Changing a minibinder against a SET domain protein

The target is a SET domain-containing protein from Alphaproteobacteria. Its site combines an extended strand and loop with neighbouring helices rich in aromatic side chains. The binder is a helical miniprotein of 71 residues.

The target sequence is MLLVDTYLAPSPLEGLGVFASDFIPAGTLVWVLDQAVDLVLTEAQLVERPQVYRQYMQRYAYFDRGLNGYLLDGDHARFLNHSGAPNIDFRADGNGEARRDIHPGEEILCDYSQFMEDVVLLPTAARHNGAAMSA

The starting binder is MKRPLSNMSPEERREVYAAEIRTFIEEHPELSSMDALARLADAFAGQMSAEEFKEVFGVDPEAIEEYRRRR

Co-folded model of the target and the binder:
Amino acid sequence: MLLVDTYLAPSPLEGLGVFASDFIPAGTLVWVLDQAVDLVLTEAQLVERPQVYRQYMQRYAYFDRGLNGYLLDGDHARFLNHSGAPNIDFRADGNGEARRDIHPGEEILCDYSQFMEDVVLLPTAARHNGAAMSA
Amino acid sequence: MKRPLSNMSPEERREVYAAEIRTFIEEHPELSSMDALARLADAFAGQMSAEEFKEVFGVDPEAIEEYRRRR
């Protein structure tokens, strides 16, 4: 869940991006997990969803080892784009904070490697000839 | 966060762009559909081929430029 005002706009990087509505000082807490806003699904719950929803989750969700589940951000945070030079940092506690001052109209960017586990793929990769497979 | 569009098939990319266009229009009810499409075209044209642009937006880039000139 984002703790600052944002808006969605087309990004020069890819698709939509998340943009700062207001000035954000360095060190500001920008994102925290709130399970009343953010969705966490187990693998069992995810595999039981229709294919259209599993494809949506494959684009916007990521596996969180601490939660043992797939996290979908419940607000504009699901549209946050990646940068190797981010303006927010995700720390070991999972909280996101402003790495530097962020001015109104700047795109908010994170380094996906700080929270994304690439070793856990969504189960869509086994779809070919898998009509008889239930798991 | 988002899976990179460069790692998707052309069909998946079209579906994702179409969904994000709808999301932008919903988030900006103050914009007409053509004003919203013109804004998206300015950013997305550099992210796709001319063929992909036509499939995603339903018109050639020139049609959007003509709309903007008329205002």

Structures and outcomes here are computed, not measured, with each change judged by a prediction model's score for the interface.

The binder's N-terminal tail reaches toward the target's Tyr62 and Tyr112, its first helix lies across Arg59, Phe79 and Leu16, and its second covers Pro10. Each step changes the parent sequence, meaning the best design so far. Swapped residues always belong to the binder, and the residues they touch to the target.

We begin with Met1 to Phe, Leu5 to Arg and Gln47 to Tyr. Met1 sits against Tyr62, Tyr112, Phe115 and Met116, Leu5 touches Glu14 and Arg59, and Gln47 hydrogen bonds to the backbone of Ser11 and Gly15. Predicted affinity is far lower. Phe1 keeps the aromatic neighbours, but the binder shifts, Arg5 only grazes Glu14 and Tyr47 finds no lasting partner. The lost hydrogen bonds may contribute.

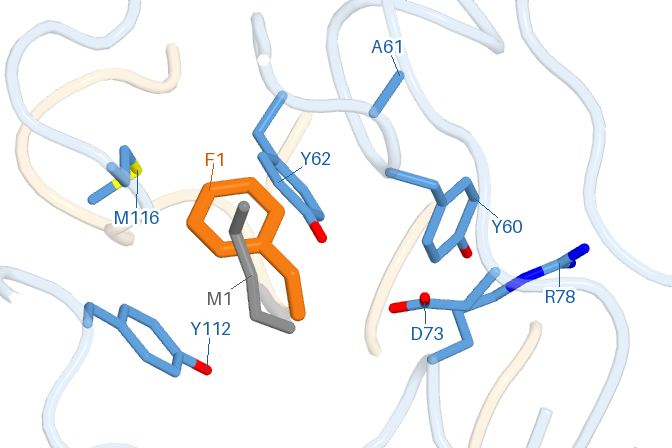
Met1 to Phe near Tyr62, Tyr112 and Met116, with the old side chain gray, the new one orange and target residues blue. Here and below, any dashes link polar atoms that lie close in one sampled model; some don't hold up in repeat predictions, and the text doesn't count them.

Next come Asn7 to Gln in the tail and Ala19 to Phe in the first helix, where neither original residue keeps a target contact. This variant ranks higher and becomes the parent sequence. Gln7 still has no partner, while Phe19 nestles against Tyr56, Tyr60 and Phe79. Filling that aromatic patch is the likely gain, although the swaps are not tested separately.

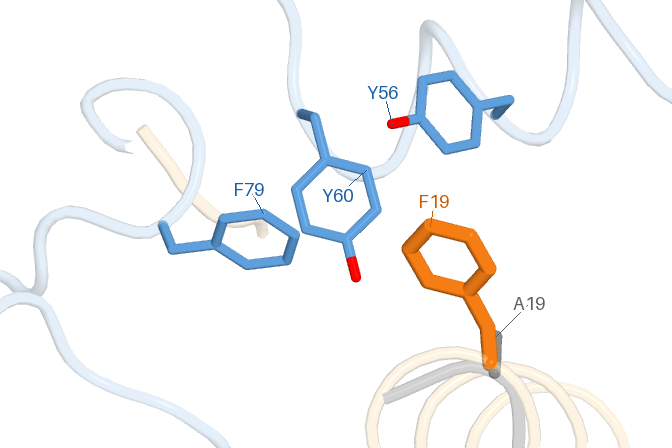
Ala19 to Phe, with the target's Tyr56, Tyr60 and Phe79.

Now we try Arg3 to Trp, Glu27 to Leu and Gln47 to His. Arg3 lies along Gln58, Arg59 and Leu121, Glu27 touches Leu8 and hydrogen bonds to His76, and Gln47 holds the target's loop. The result is far inferior by the score. The model cannot place the binder reliably, perhaps because several polar contacts are disturbed together.

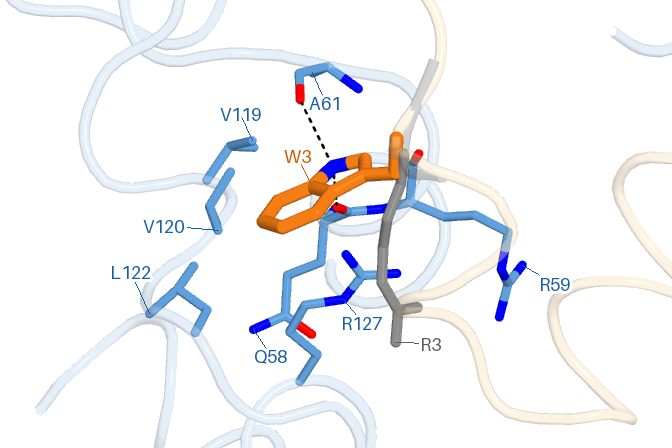
Arg3 to Trp, with the target's Gln58 and Arg59.

The following step combines Leu5 to Arg, Met8 to Gln and Leu40 to Tyr. Leu5 rests on Glu14, Met8 brushes Arg59, and Leu40, in the second helix, covers Pro10. By the model, the variant is much less likely to bind. No dependable pose emerges. Arg5 has now appeared in two steep falls, but never alone.

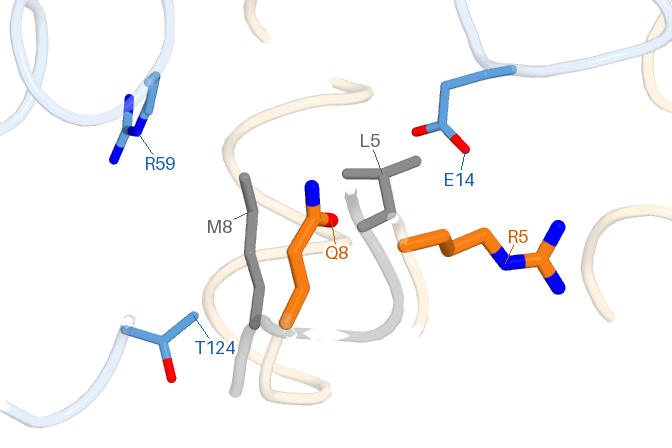
Leu5 to Arg and Met8 to Gln, with the target's Glu14 and Arg59.

Consider Met1 to Pro, Leu5 to Ala and Glu27 to Gln, at positions facing the Tyr112 cluster, Glu14 and His76 respectively. The ranking hardly moves, so the parent sequence stays. Pro1 keeps the packing, Ala5 the backbone hydrogen bond to Glu14, and Gln27 the bond to His76. Position 27 therefore seems not to need a charge.

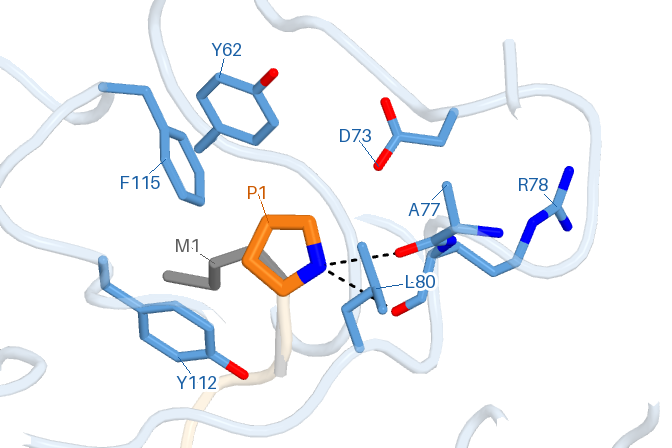
Met1 to Pro, with the target's Tyr62, Tyr112 and Phe115.

Then we have Leu5 to Glu and Phe24 to His. Leu5 contacts Glu14, and Phe24, in the first helix, lies over Ala9, Pro10 and Leu16. The predicted effect is strongly negative, and the binder's position becomes uncertain. Plausibly, Glu5 repels the target's Glu14, or histidine is too polar for that greasy surface.

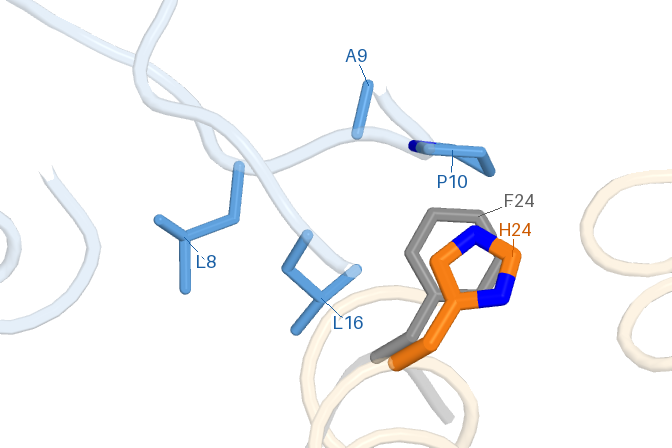
Phe24 to His, with the target's Ala9, Pro10 and Leu16.

Lys2 to Glu and Glu15 to Lys reverse two charges. Lys2 hydrogen bonds to Asn81 and the backbone of Glu14 and Leu16, and lies against Tyr60 and Phe79. Glu15 forms a salt bridge with Arg59. This pair ranks far lower, with no trustworthy complex. Glutamate cannot donate the hydrogen bonds that lysine does, and Lys15 would face a like charge, so either could be responsible.

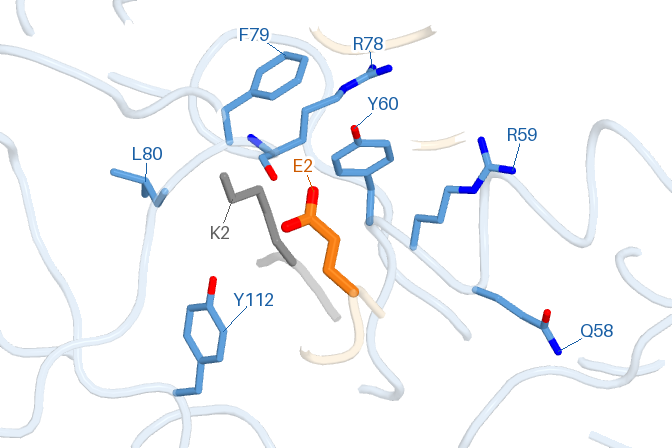
Lys2 to Glu, laid onto the parent's pose, with the target's Tyr60, Phe79 and Tyr112.

We turn to Val16 to Ile, Glu20 to Lys and Gln47 to Arg. The binder's Val16 touches Arg59. Its Glu20 hydrogen bonds to the target's Tyr60 and Leu16 backbone, and Gln47 to the backbone nearby. Predicted affinity drops sharply, and the model settles on no clear arrangement. Lysine cannot accept hydrogen bonds as glutamate does, which makes it a suspect.

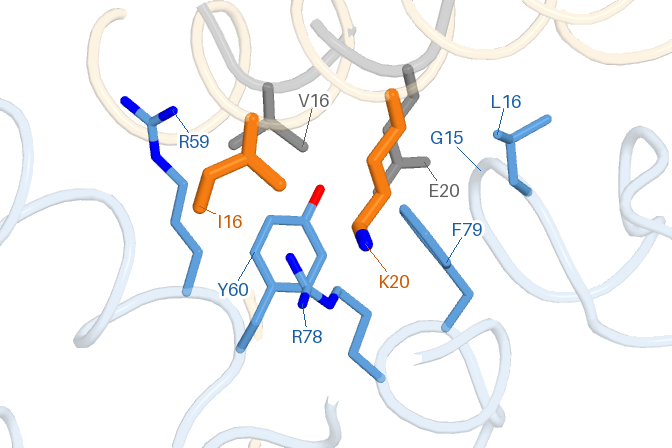
Glu20 to Lys and Val16 to Ile, laid onto the parent's pose, with the target's Leu16, Arg59 and Tyr60.

Another step pairs Arg3 to Ile, beside Gln58 and Arg59, with Phe24 to Leu, over Ala9, Pro10 and Leu16. The design is inferior by the score. Ile3 now bonds to the Gln58 backbone and Leu24 loses Ala9. The binder also shifts, taking its Met1 away from Tyr112 and Phe115, which may explain the cost.

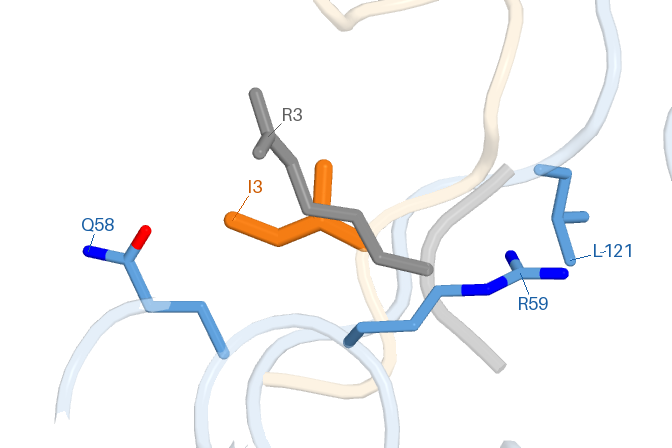
Arg3 to Ile, with the target's Gln58, Arg59 and Leu121.

With Glu20 to Met and Glu27 to Arg, we replace the first helix's hydrogen bond partners for Tyr60 and His76. The model finds binding much less likely and offers no convincing pose. Methionine is a poor substitute for a carboxylate's hydrogen bonding, though the long, positive Arg27 could also be at fault.

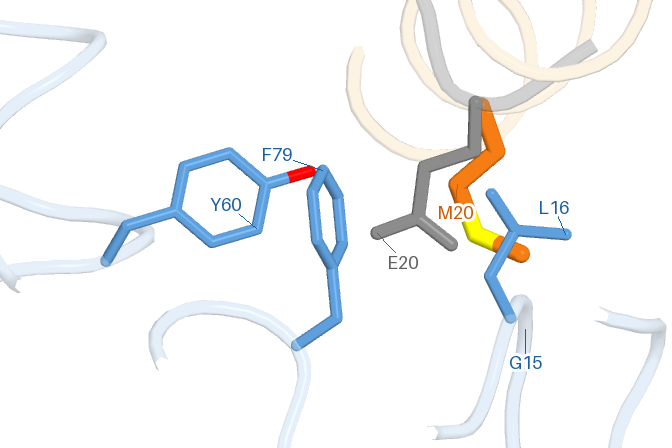
Glu20 to Met, laid onto the parent's pose, with the target's Leu16, Tyr60 and Phe79.

Next are Phe19 to Ile, His28 to Ile and Phe44 to Val. Phe19 occupies the aromatic patch, His28 hydrogen bonds to the Leu8 backbone, and Phe44 covers Pro10 and Gly15. The ranking falls a long way, and no secure placement remains. Two broad packing surfaces shrink and a hydrogen bond partner disappears, so the loss may be shared.

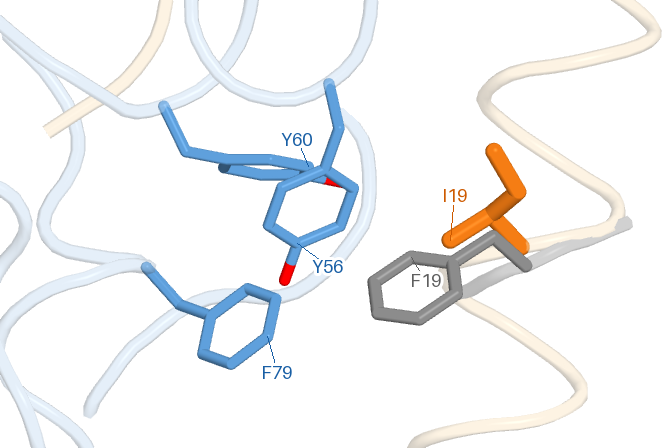
Phe19 to Ile, with the target's Tyr56, Tyr60 and Phe79.

Now take Leu5 to Gly, beside Glu14, and Ala43 to Thr, against Pro10. Here the predicted effect is negative. Gly5 keeps its backbone bond and Thr43 still meets Pro10, but the binder's Phe24 comes away from Ala9 and Pro10. A floppier tail or a hydroxyl on a nonpolar surface could be the reason.

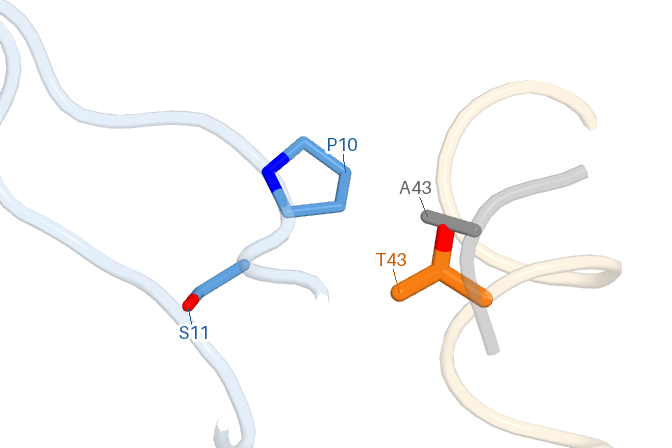
Ala43 to Thr, with the target's Pro10 and Ser11.

Met1 to Pro returns, together with Ala43 to Val. Met1 lies among the target's aromatic rings, and Ala43 touches Pro10. This design is superior by the score and is carried forward. Pro1 retains the ring contacts, and Val43 reaches Ser11 as well as Pro10. Valine resembles threonine in shape but lacks the hydroxyl, so nonpolar bulk may help, though proline could share the credit.

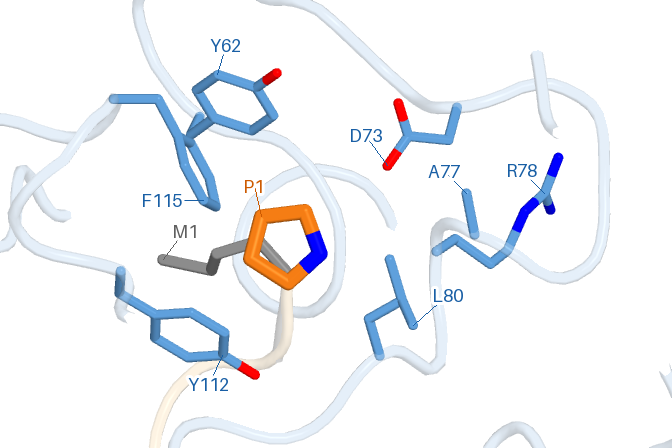
Met1 to Pro, with the target's Tyr62, Tyr112 and Phe115.

Arg39 to Glu and Glu65 to Arg follow. Arg39, in the second helix, only skims Pro10, and Glu65, in the fourth, has no lasting contact. Predicted affinity is essentially unchanged, and neither swap is kept. Both new residues remain peripheral, which probably explains the indifference to charge.

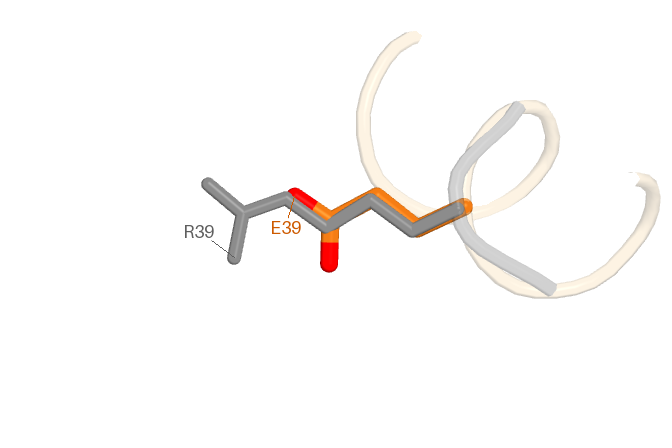
Arg39 to Glu, with no target residue near enough to be drawn.

We then shorten two side chains with Glu15 to Asp and Val16 to Ala. In this parent, Glu15 just brushes Arg59 and Val16 rests on it. The variant ranks about level, so the parent sequence stands. Asp15 loses contact while Ala16 still reaches Arg59, suggesting that neither position needs its full length.

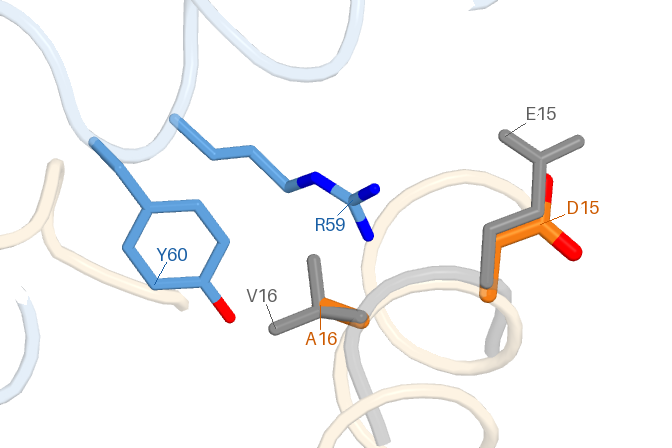
Val16 to Ala and Glu15 to Asp, with the target's Arg59 and Tyr60.

The next step joins Leu5 to Ala, Thr23 to Val and Arg39 to Glu. Leu5 touches Glu14, Thr23 lies on Leu16 and Phe79, and Arg39 skims Pro10. By the model, this design is more likely to bind, and it becomes the parent sequence. All three positions keep their partners, and the binder's Tyr17 now meets Gly15. Ala5 and Glu39 each appeared in neutral steps, hinting that the gain comes from Val23 putting a methyl in place of a hydroxyl between hydrophobic neighbours.

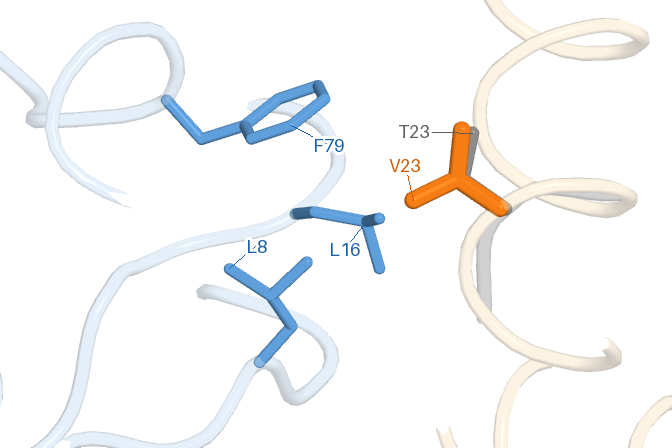
Thr23 to Val, with the target's Leu8, Leu16 and Phe79.

Now come Glu20 to Lys, at the hydrogen bonds to Tyr60 and Leu16, and Glu39 to Lys, at the fringe near Pro10. The variant is greatly inferior by the score and has no reliable pose. Since position 39 previously tolerated a positive arginine, losing Glu20 is the likelier cause.

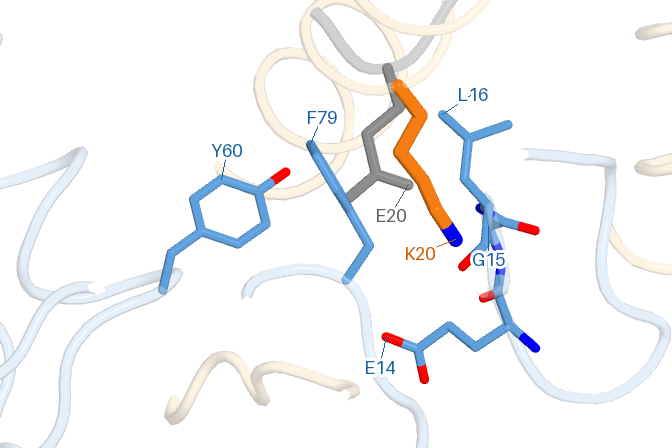
Glu20 to Lys, laid onto the parent's pose, with the target's Leu16, Tyr60 and Phe79.

Pro1 to Ala comes with Glu39 to Thr. Pro1 touches Tyr62, Tyr112 and Phe115, while Glu39 hardly reaches Pro10. Predicted affinity is much lower. Ala1 gains a backbone bond to Tyr60 but loses Phe115, and Thr39 settles against Pro10. Alanine may underfill the aromatic cluster, though these modest changes do not fully explain so large a drop.

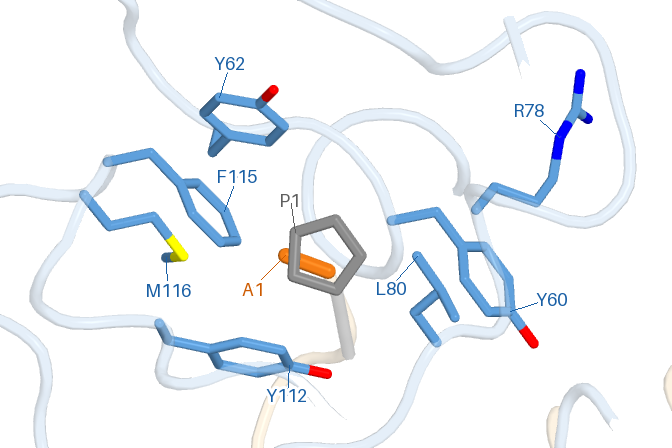
Pro1 to Ala, with the target's Tyr60, Tyr62, Tyr112 and Phe115.

We also try Arg3 to Tyr, Glu12 to Asp and Phe24 to Ile. Arg3 lies along Gln58 and Arg59, Glu12 has no regular partner, and Phe24 covers Leu8, Ala9 and Leu16. The predicted effect is heavily negative. Tyr3 still meets Gln58, Asp12 bonds to Gln55 and Ile24 adds Pro10, but the binder's Pro1 stops packing against Tyr62, Tyr112 and Phe115. The new contacts apparently cannot make up for that displacement.

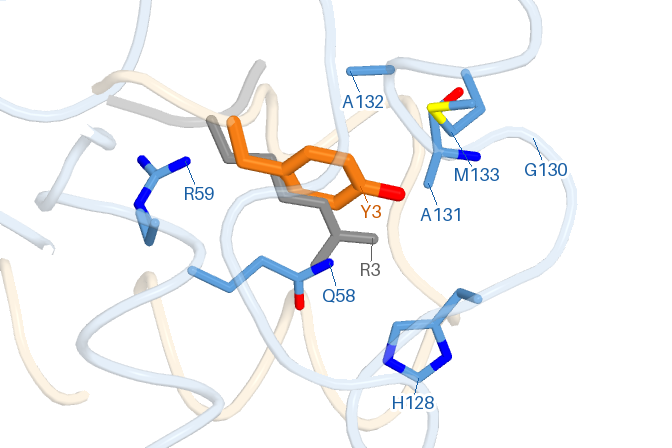
Arg3 to Tyr, with the target's Gln58 and Arg59.

The best design overall is thus the one that introduced Val23. It carries Met1 to Pro, Leu5 to Ala, Asn7 to Gln, Ala19 to Phe, Thr23 to Val, Arg39 to Glu and Ala43 to Val. It ranks far higher than the start, with a confidently predicted interface.

Its sequence is PKRPASQMSPEERREVYAFEIRVFIEEHPELSSMDALAELADVFAGQMSAEEFKEVFGVDPEAIEEYRRRR

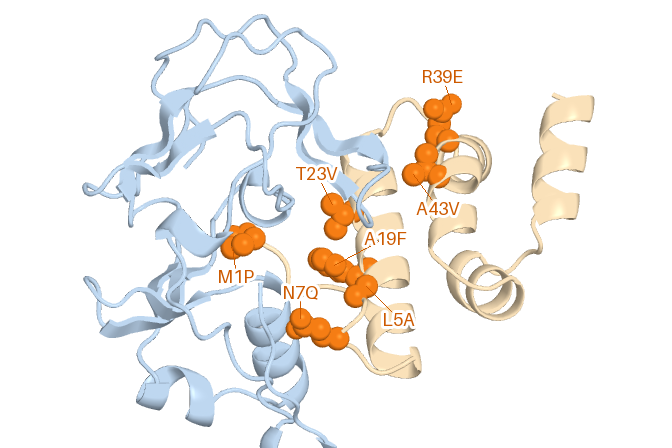
The final complex, with the target pale blue, the binder pale orange and side chains that differ from the start as orange spheres.

So what does this target want? The predictions favor nonpolar side chains on its hydrophobic patches: proline or methionine at binder position 1 among Tyr62, Tyr112 and Phe115, phenylalanine at 19 against Tyr56, Tyr60 and Phe79, and valine at 23 beside Leu16. They favor keeping the binder's Phe24 over the target's Leu8 and Ala9, and its Leu40, Val43 and Phe44 around Pro10.

They also favor preserving the binder's polar contacts, above all Glu20, along with Lys2, Arg3, His28, Gln47 and a glutamate or glutamine at 27. Binder positions 39 and 65 appear to tolerate either charge. The things to avoid are charge reversals at 2 or 20, charged residues at 5, smaller or more polar replacements for the phenylalanines, and swaps that pull the N-terminus out of its aromatic cluster. Because every step combines swaps, each of these preferences remains an inference.